Client: This site on FagA, a Pseudomonas protein, mixes hydrophobic side chains with charged groups and exposed loop backbone. How does a minibinder cover the greasy parts while still satisfying the polar ones?

The target sequence is: MRPRLDEPQACSDWRWLGQRIRCALAADDPRQLMRFLDDGHELVVHHGLPAWRIFEGSFQLLLDSATDCALPWHWRCLCLDHAYLPLQALRPLARDPLRRQRLLGLQRRLATLRLAPSLSFIEPEEGHTA

The starting binder is: MDEKLEKVVDALQKEFGLSPDNIIVAEQFGNAVRANYKLKDEDGKEYISVIFAELEKLDDGTIKIRAERATYEVSSGKVESQEVVNLYIPA

Predicted structure:
């Protein structure tokens, strides 16, 4: 059984892992994407941090990574492939009209996103998800 | 690019032997700097180096830079090298 981190360390680890994802520092290890998302969930469930802020922040980090043409193409695609997970986590939290509207906007952004080519990679003509 | 960002980027380029002509992006990223470079080896293989540099101002005004660099082969996406360095530059 792994030791439970205290809140300052758990926040620091989550933020650190997010920065590694955002800058593609370990782009050969896709497991870091699920670790990041799991760490965010831990902050919410066991440390009581604001769920909407953590999950929307996670979505925005993955989407910013996917749309950053300075990152390796394969990593951008992996970030995009995982972005639906924080959106799923937001769904039960959208209990008022403003949050429902915000969630719909985020879902539409993800559903309609087309990635511009990486500065160092050639994209397929049909797109990256086909 | 502001003066602090230029000093940090210049230090990184010196440390890693990188040319400013190959820069993809250099920007401040919170209390950090990111800088990415295109590279080519002798055989014409293309790489991208990604750099993330955390900044800490020490008590004497010196800026400590903890920089991590990962270099990826473009066609495969595989990591070819990874390194961490600590640099110190004046304020």
């Amino acid at each position: 059984m792994r030791p439970r981190l205290d809140e300052p360390q758990a926040c620091s680890d989550w933020r650190w892992l997010g920065q590694r994802i955002r800058c593609a520092l370990a782009a050969d290890d896709p497991r870091q994407l699920m670790r990041f998302l799991d760490d965010g969930h831990e902050l919410v469930v066991h440390h009581g941090l604001p769920a909407w802020r953590i999950f929307e922040g996670s979505f925005q980090l993955l989407l910013d990574s996917a749309t950053d043409c300075a990152l390796p193409w394969h990593w951008r695609c992996l970030c995009l492939d995982h972005a639906y997970l924080p959106l799923q986590a937001l769904r039960p939290l959208a209990r008022d009209p403003l949050r429902r509207q915000r969630l719909l906007g985020l879902q539409r952004r993800l559903a309609t996103l087309r990635l511009a080519p990486s500065l160092s990679f050639i994209e397929p003509e049909e797109g990256h998800t086909a | 690019m502001d003066e602090k960002l230029e000093k940090v980027v210049d230090a990184l380029q010196k440390e890693f032997g990188l040319s400013p002509d190959n820069i993809i992006v250099a920007e401040q990223f919170g209390n950090a700097v990111r800088a990415n470079y295109k590279l080519k080896d002798e055989d014409g293989k293309e790489y991208i180096s990604v750099i993330f540099a955390e900044l800490e101002k020490l008590d004497d005004g010196t800026i400590k830079i903890r920089a991590e660099r990962a270099t990826y082969e473009v066609s495969s996406g595989k990591v070819e090298s990874q390194e961490v360095v600590n640099l110190y530059i004046p304020a």

Consultant: It approaches with the face of a beta sheet, so much depends on the side chains projecting from those strands. Every structure here, and every gain, loss or tie, is computed rather than measured. Mutations are always in the binder, and each mutant is compared with the reference, the best design up to that point.

Client: Take R34H with Y72F. On strand 2, R34 forms a salt bridge with target D68 and touches target C23, though it lies near target R22. On strand 4, Y72 hydrogen-bonds to FagA's backbone from A24 to A27.

Consultant: The mutant underperforms badly in silico, with no reliable placement on FagA. Losing the charge, the hydroxyl or both could be responsible.

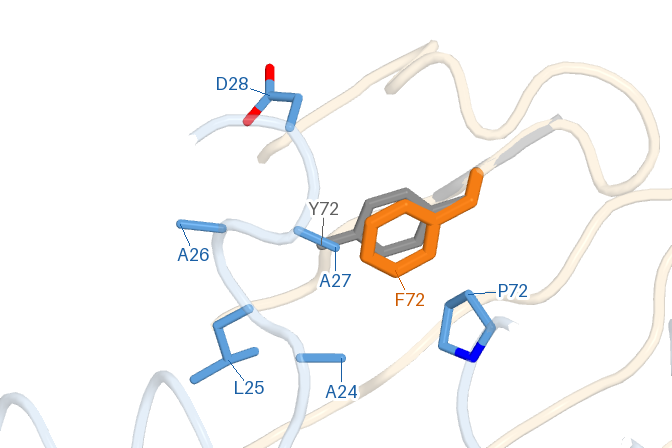
Y72F, overlaid on the reference pose near target A24 to D28 and P72, with the old side chain gray, the new one orange and target residues blue. Each close-up shows one of several predicted models, with close polar atoms joined by dashes; the text follows the consensus of the predictions, so the two can differ.

Client: What about V25R, where a strand 1 valine rests against target A70?

Consultant: The modelled interaction gets weaker, and the binder's position becomes uncertain. A long, charged side chain may suit this small nonpolar contact poorly.

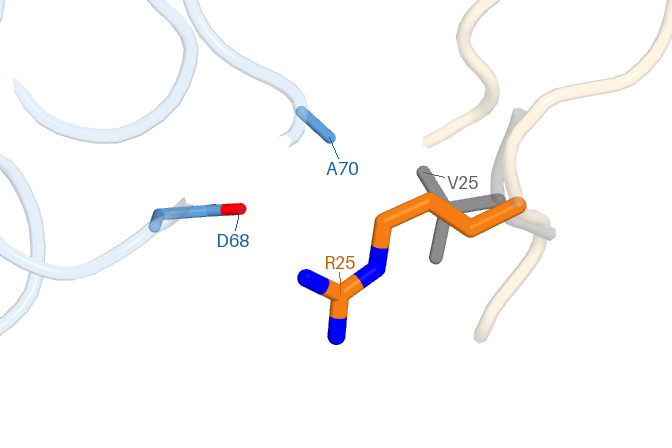
V25R, overlaid on the reference pose near target D68 and A70.

Client: And F52N with Y72K? F52, on strand 3, lies against target Q19, C23 and L25, while Y72 holds FagA's loop backbone.

Consultant: That pair is far inferior by the score and yields no dependable complex. Replacing both rings with polar groups probably sacrifices packing around target L25 and its loop.

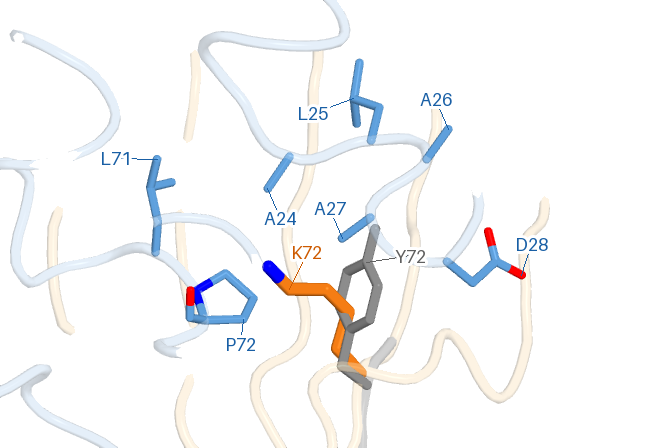
Y72K, overlaid on the reference pose near target A24 to D28, L71 and P72.

Client: N36V with Y72I changes that tyrosine and a strand 2 asparagine that hydrogen-bonds to the backbone of target A70.

Consultant: It underperforms in silico, without a trustworthy pose. Neither new side chain can hydrogen-bond, which may matter, but their effects cannot be separated.

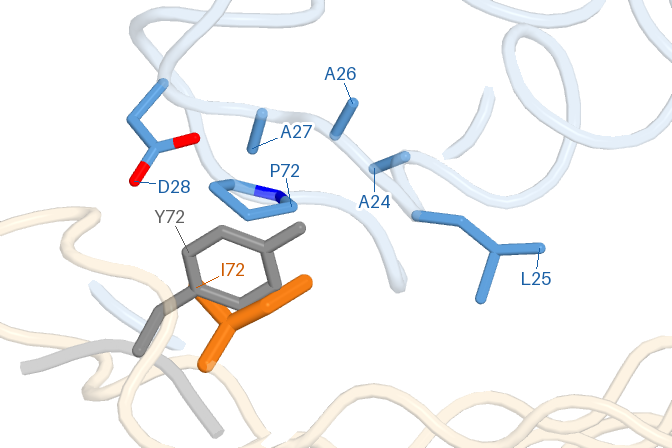
Y72I beside target A24 to D28 and P72.

Client: How does F52L fare alone, replacing the ring against target Q19, C23 and L25?

Consultant: The modelled interaction gets stronger, making this the reference. Leucine keeps those contacts and adds target W16 and R20, while binder E54 also reaches the tryptophan. Its shape seems to fit this helix better than a flat ring does.

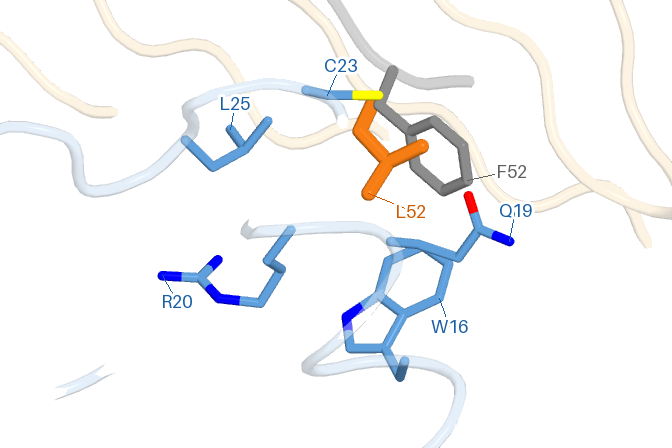
F52L among target W16, Q19, R20, C23 and L25.

Client: Consider Y72H, V74P and Q82N. Y72 bonds to FagA's loop backbone. In the binder's loops, V74 touches target S120 and I122, and Q82 hydrogen-bonds to the backbone of target L25.

Consultant: The result is about level by the score, so the reference stays. H72 retains contact with target P72 but loses the hydrogen bonds, and P74 and N82 only graze FagA. Contact with target C23 passes from binder F29 to V50. The contacts don't explain why the losses cost so little.

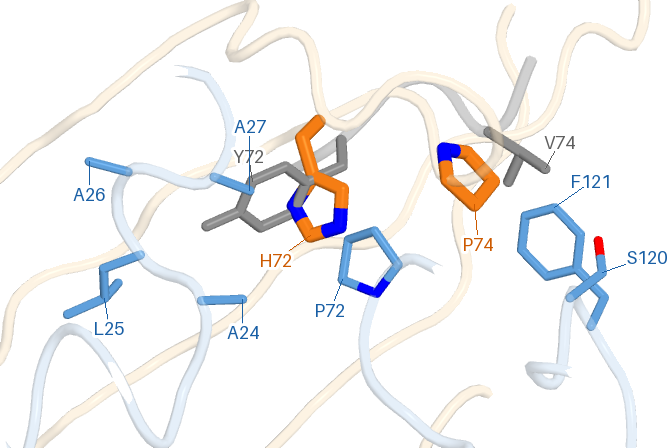
Y72H and V74P with target A24 to A27, P72, S120 and F121.

Client: R34E reverses the charge that pairs with target D68. What happens?

Consultant: The modelled interaction gets much weaker, and no convincing arrangement emerges. Glutamate might favor nearby target R22, but trading the salt bridge for repulsion probably outweighs that.

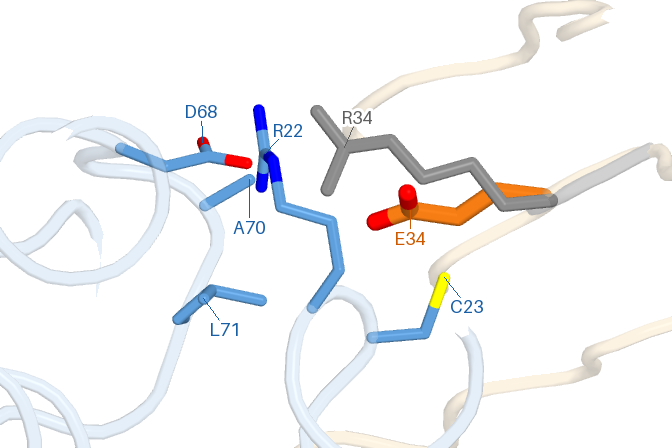
R34E, overlaid on the reference pose near target R22, C23 and D68.

Client: What does I48V do on strand 3, where isoleucine meets target S120?

Consultant: It outperforms the reference in silico and is carried forward. Valine only brushes that serine, and binder L52 loses contact with target C23. These changes offer no clear reason for the gain.

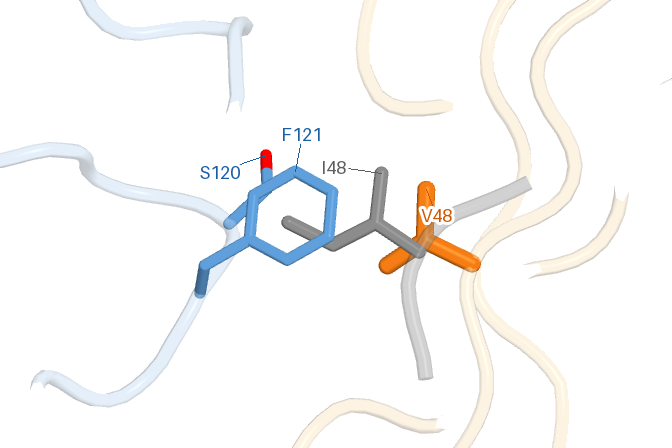
I48V beside target S120 and F121.

Client: L52F restores the original ring where leucine now touches target W16, Q19, R20 and L25.

Consultant: The reversion is inferior by the score. Phenylalanine returns to target Q19, C23 and L25, while binder E54 loses target W16 and binder R34 loses target C23. This supports the idea that leucine helps the sheet settle against the tryptophan.

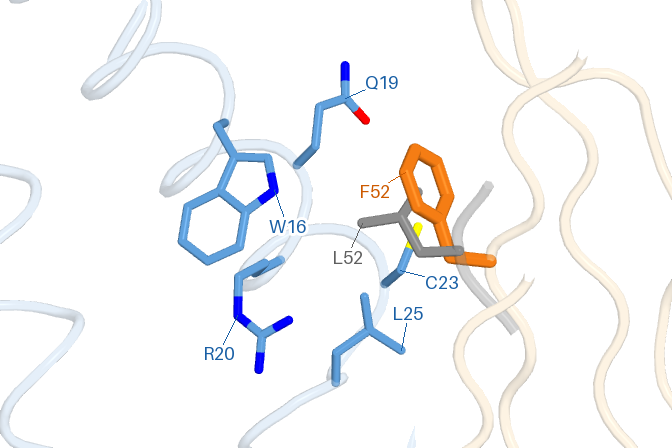
L52F among target W16, Q19, R20, C23 and L25.

Client: Suppose N36S, L52I and Y72H come together. N36 bonds to the backbone of target A70, Y72 to that of target A24 and A27, and L52 sits against the helix bearing target W16.

Consultant: This mutant underperforms by a wide margin in silico. S36 and H72 scarcely reach FagA, and I52 touches target W16, C23 and L25 but misses Q19 and R20. Lost hydrogen bonds and altered packing could both contribute.

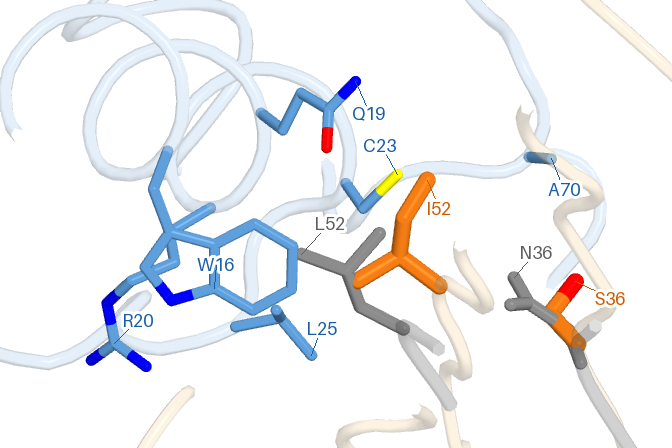
L52I and N36S with target W16, Q19, R20, C23, L25 and A70.

Client: What about A32F, R66K and E68Q? A32 on strand 2 and R66 on strand 4 hardly reach target W16. E68 forms a salt bridge with target R20 and touches target L25.

Consultant: The trio is superior by the score and joins the reference. F32 lies against target Q19, K66 and Q68 both meet target W16, and Q68 hydrogen-bonds to target R20. Binder Q82 loses its backbone bond. Broader coverage of the helix may explain the gain, though this mutant cannot apportion the credit.

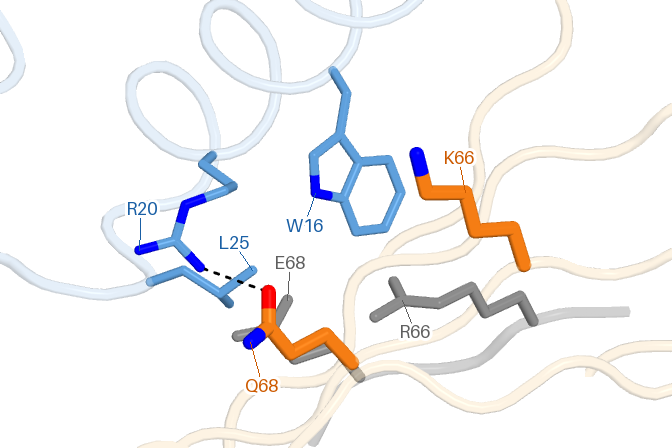
E68Q and R66K beside target W16, R20 and L25.

Client: Then N36M with G77R? By now N36 only skims target A70, and G77, on strand 5, has no steady partner.

Consultant: Together they make the modelled interaction stronger, and both are kept. M36 presses against target A70 and R77 reaches target H74. Binder F29 and V79 gain target Q19 and A27 respectively, while binder Y72 loses its bonds to FagA's backbone. The added packing plausibly compensates.

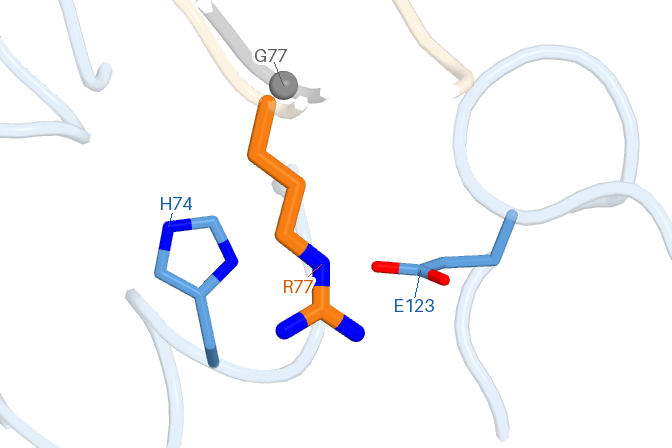
G77R near target H74 and E123.

Client: Q13E sits on the binder's first helix, where glutamine makes no lasting contact with FagA.

Consultant: The modelled interaction is essentially unchanged, and the mutation is not kept. Glutamate finds no partner either, which probably explains the tie despite some new contacts elsewhere.

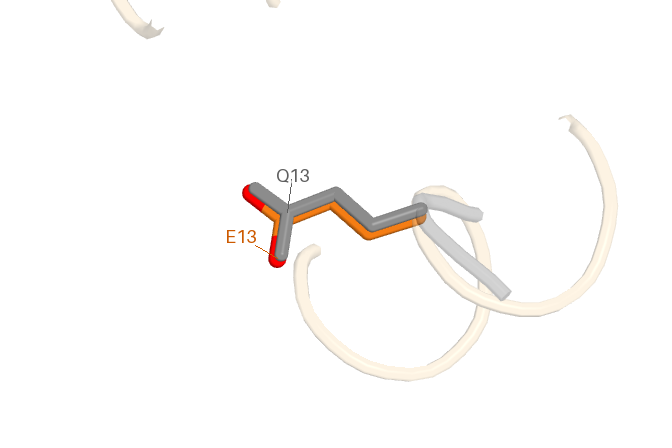
Q13E, with no target residue close enough to draw.

Client: How about F29L, M36I and A67L? F29, on strand 1, touches target Q19, M36 meets target A70, and A67, on strand 4, grazes target W16.

Consultant: By the score it is far inferior, and its docking is unreliable. Shorter reach at 29 and 36 or crowding at 67 could be the cause.

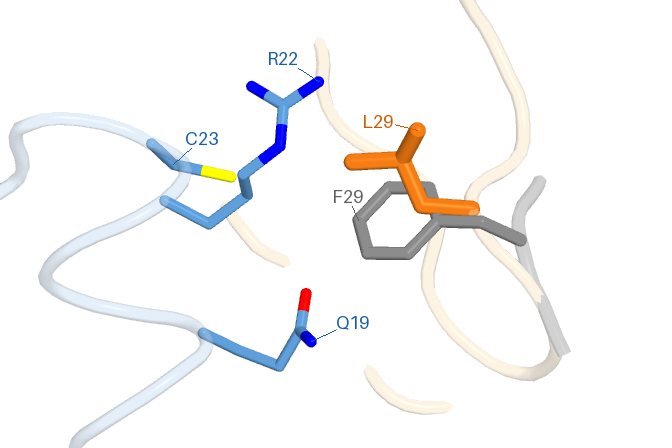
F29L near target Q19, R22 and C23.

Client: F32A returns to alanine where the ring now covers target W16 and Q19.

Consultant: The modelled interaction gets far weaker. Alanine keeps only a glancing contact with target Q19, and binder E27 ends up near the like-charged target D68. This isolates F32 and suggests that its bulk against the helix matters greatly.

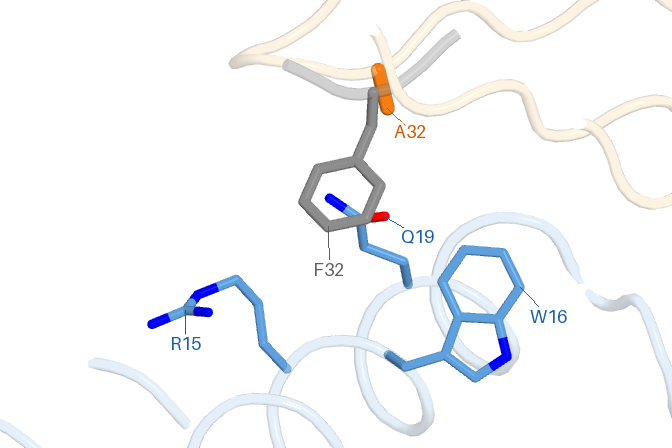
F32A beside target R15, W16 and Q19.

Client: And Y72Q alone? The tyrosine now rests on target P72, H74 and I122.

Consultant: It performs about equally in silico, and tyrosine stays. Glutamine touches those residues only lightly, while binder V74 gains target E123 and binder R77 bonds to the backbone of target I122. The ring appears dispensable in this reference, perhaps because its neighbors compensate.

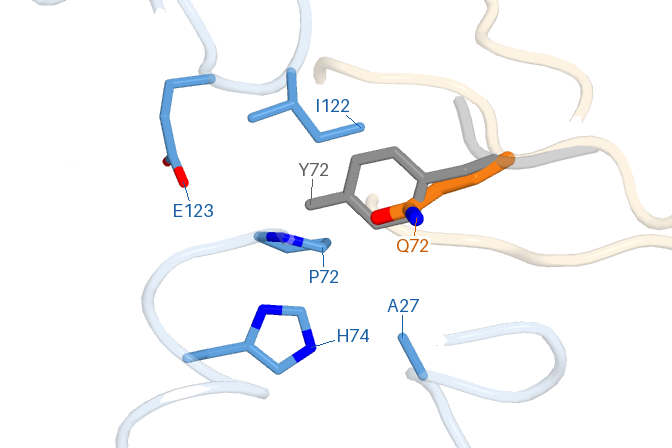
Y72Q among target A27, P72, H74, I122 and E123.

Client: What follows from V50K, where a strand 3 valine contacts target L25?

Consultant: The score shows no real difference, so valine remains. Lysine hydrogen-bonds to the backbone of target A24, possibly an even trade for the lost packing.

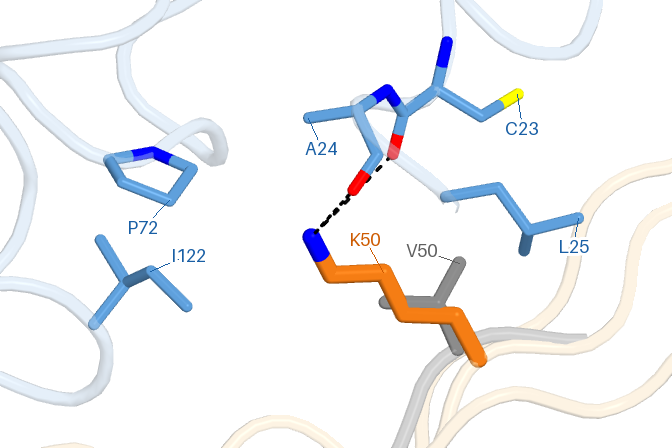
V50K near target C23, A24, L25, P72 and I122.

Client: R77K changes the side chain lying against target H74.

Consultant: The modelled interaction holds steady, and the reference keeps arginine. Lysine meets the same histidine, so either long, basic residue seems to serve.

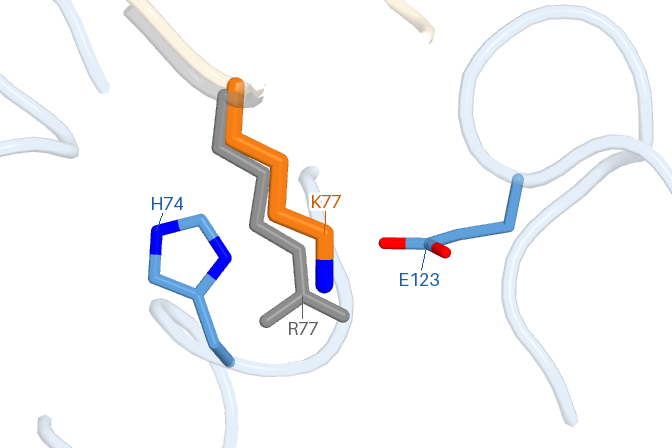
R77K near target H74 and E123.

Client: What about V48F with A67F? V48 nestles against target F121 and I122, while A67 just brushes target W16.

Consultant: The pair underperforms heavily in silico. F48 contacts target S120 instead, F67 still hardly reaches the tryptophan, and binder R77 loses target H74. Extra bulk may displace this part of the interface, though either ring could be responsible.

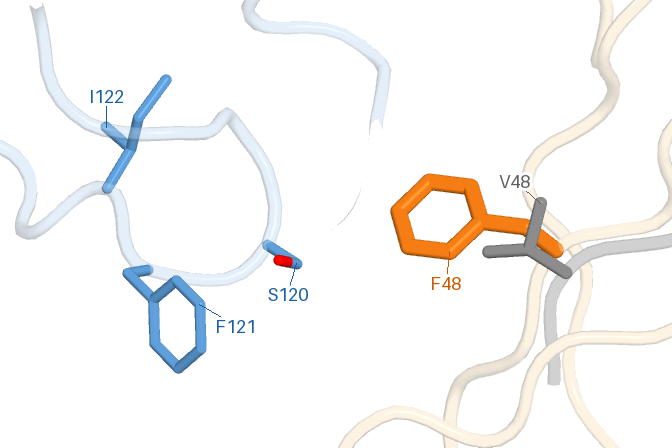
V48F beside target S120, F121 and I122.

Client: Which design comes out best overall?

Consultant: The one carrying A32F, N36M, I48V, F52L, R66K, E68Q and G77R. It is far superior to the start by the score, with a confidently predicted interface.

Its sequence is: MDEKLEKVVDALQKEFGLSPDNIIVAEQFGNFVRAMYKLKDEDGKEYVSVILAELEKLDDGTIKIKAQRATYEVSSRKVESQEVVNLYIPA

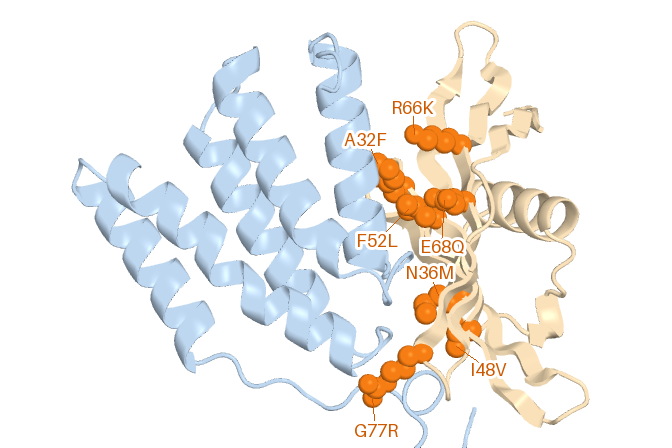
The final complex, with FagA pale blue, the binder pale orange and side chains that differ from the start as orange spheres.

Client: So what does this target want from a binder?

Consultant: The predictions favor well-fitted hydrophobic coverage of FagA's W16, Q19, R20 and L25. On the binder, the clearest evidence supports a large ring at 32 and leucine over phenylalanine at 52. They also favor arginine at 34, opposite target D68, and a compact valine at 48, beside target F121 and I122.

Binder K66 and Q68 around target W16, M36 on target A70, and a long basic residue at 77 against target H74 extend the interface, though they bring predicted gains only as parts of groups. Binder positions 13, 50 and 72 tolerate the single polar replacements tried.

The predictions argue against an acid at 34, alanine at 32 and arginine at 25. Extra bulk at 48 or 67 is suspect too, although the evidence at 67 comes entirely from combined mutations.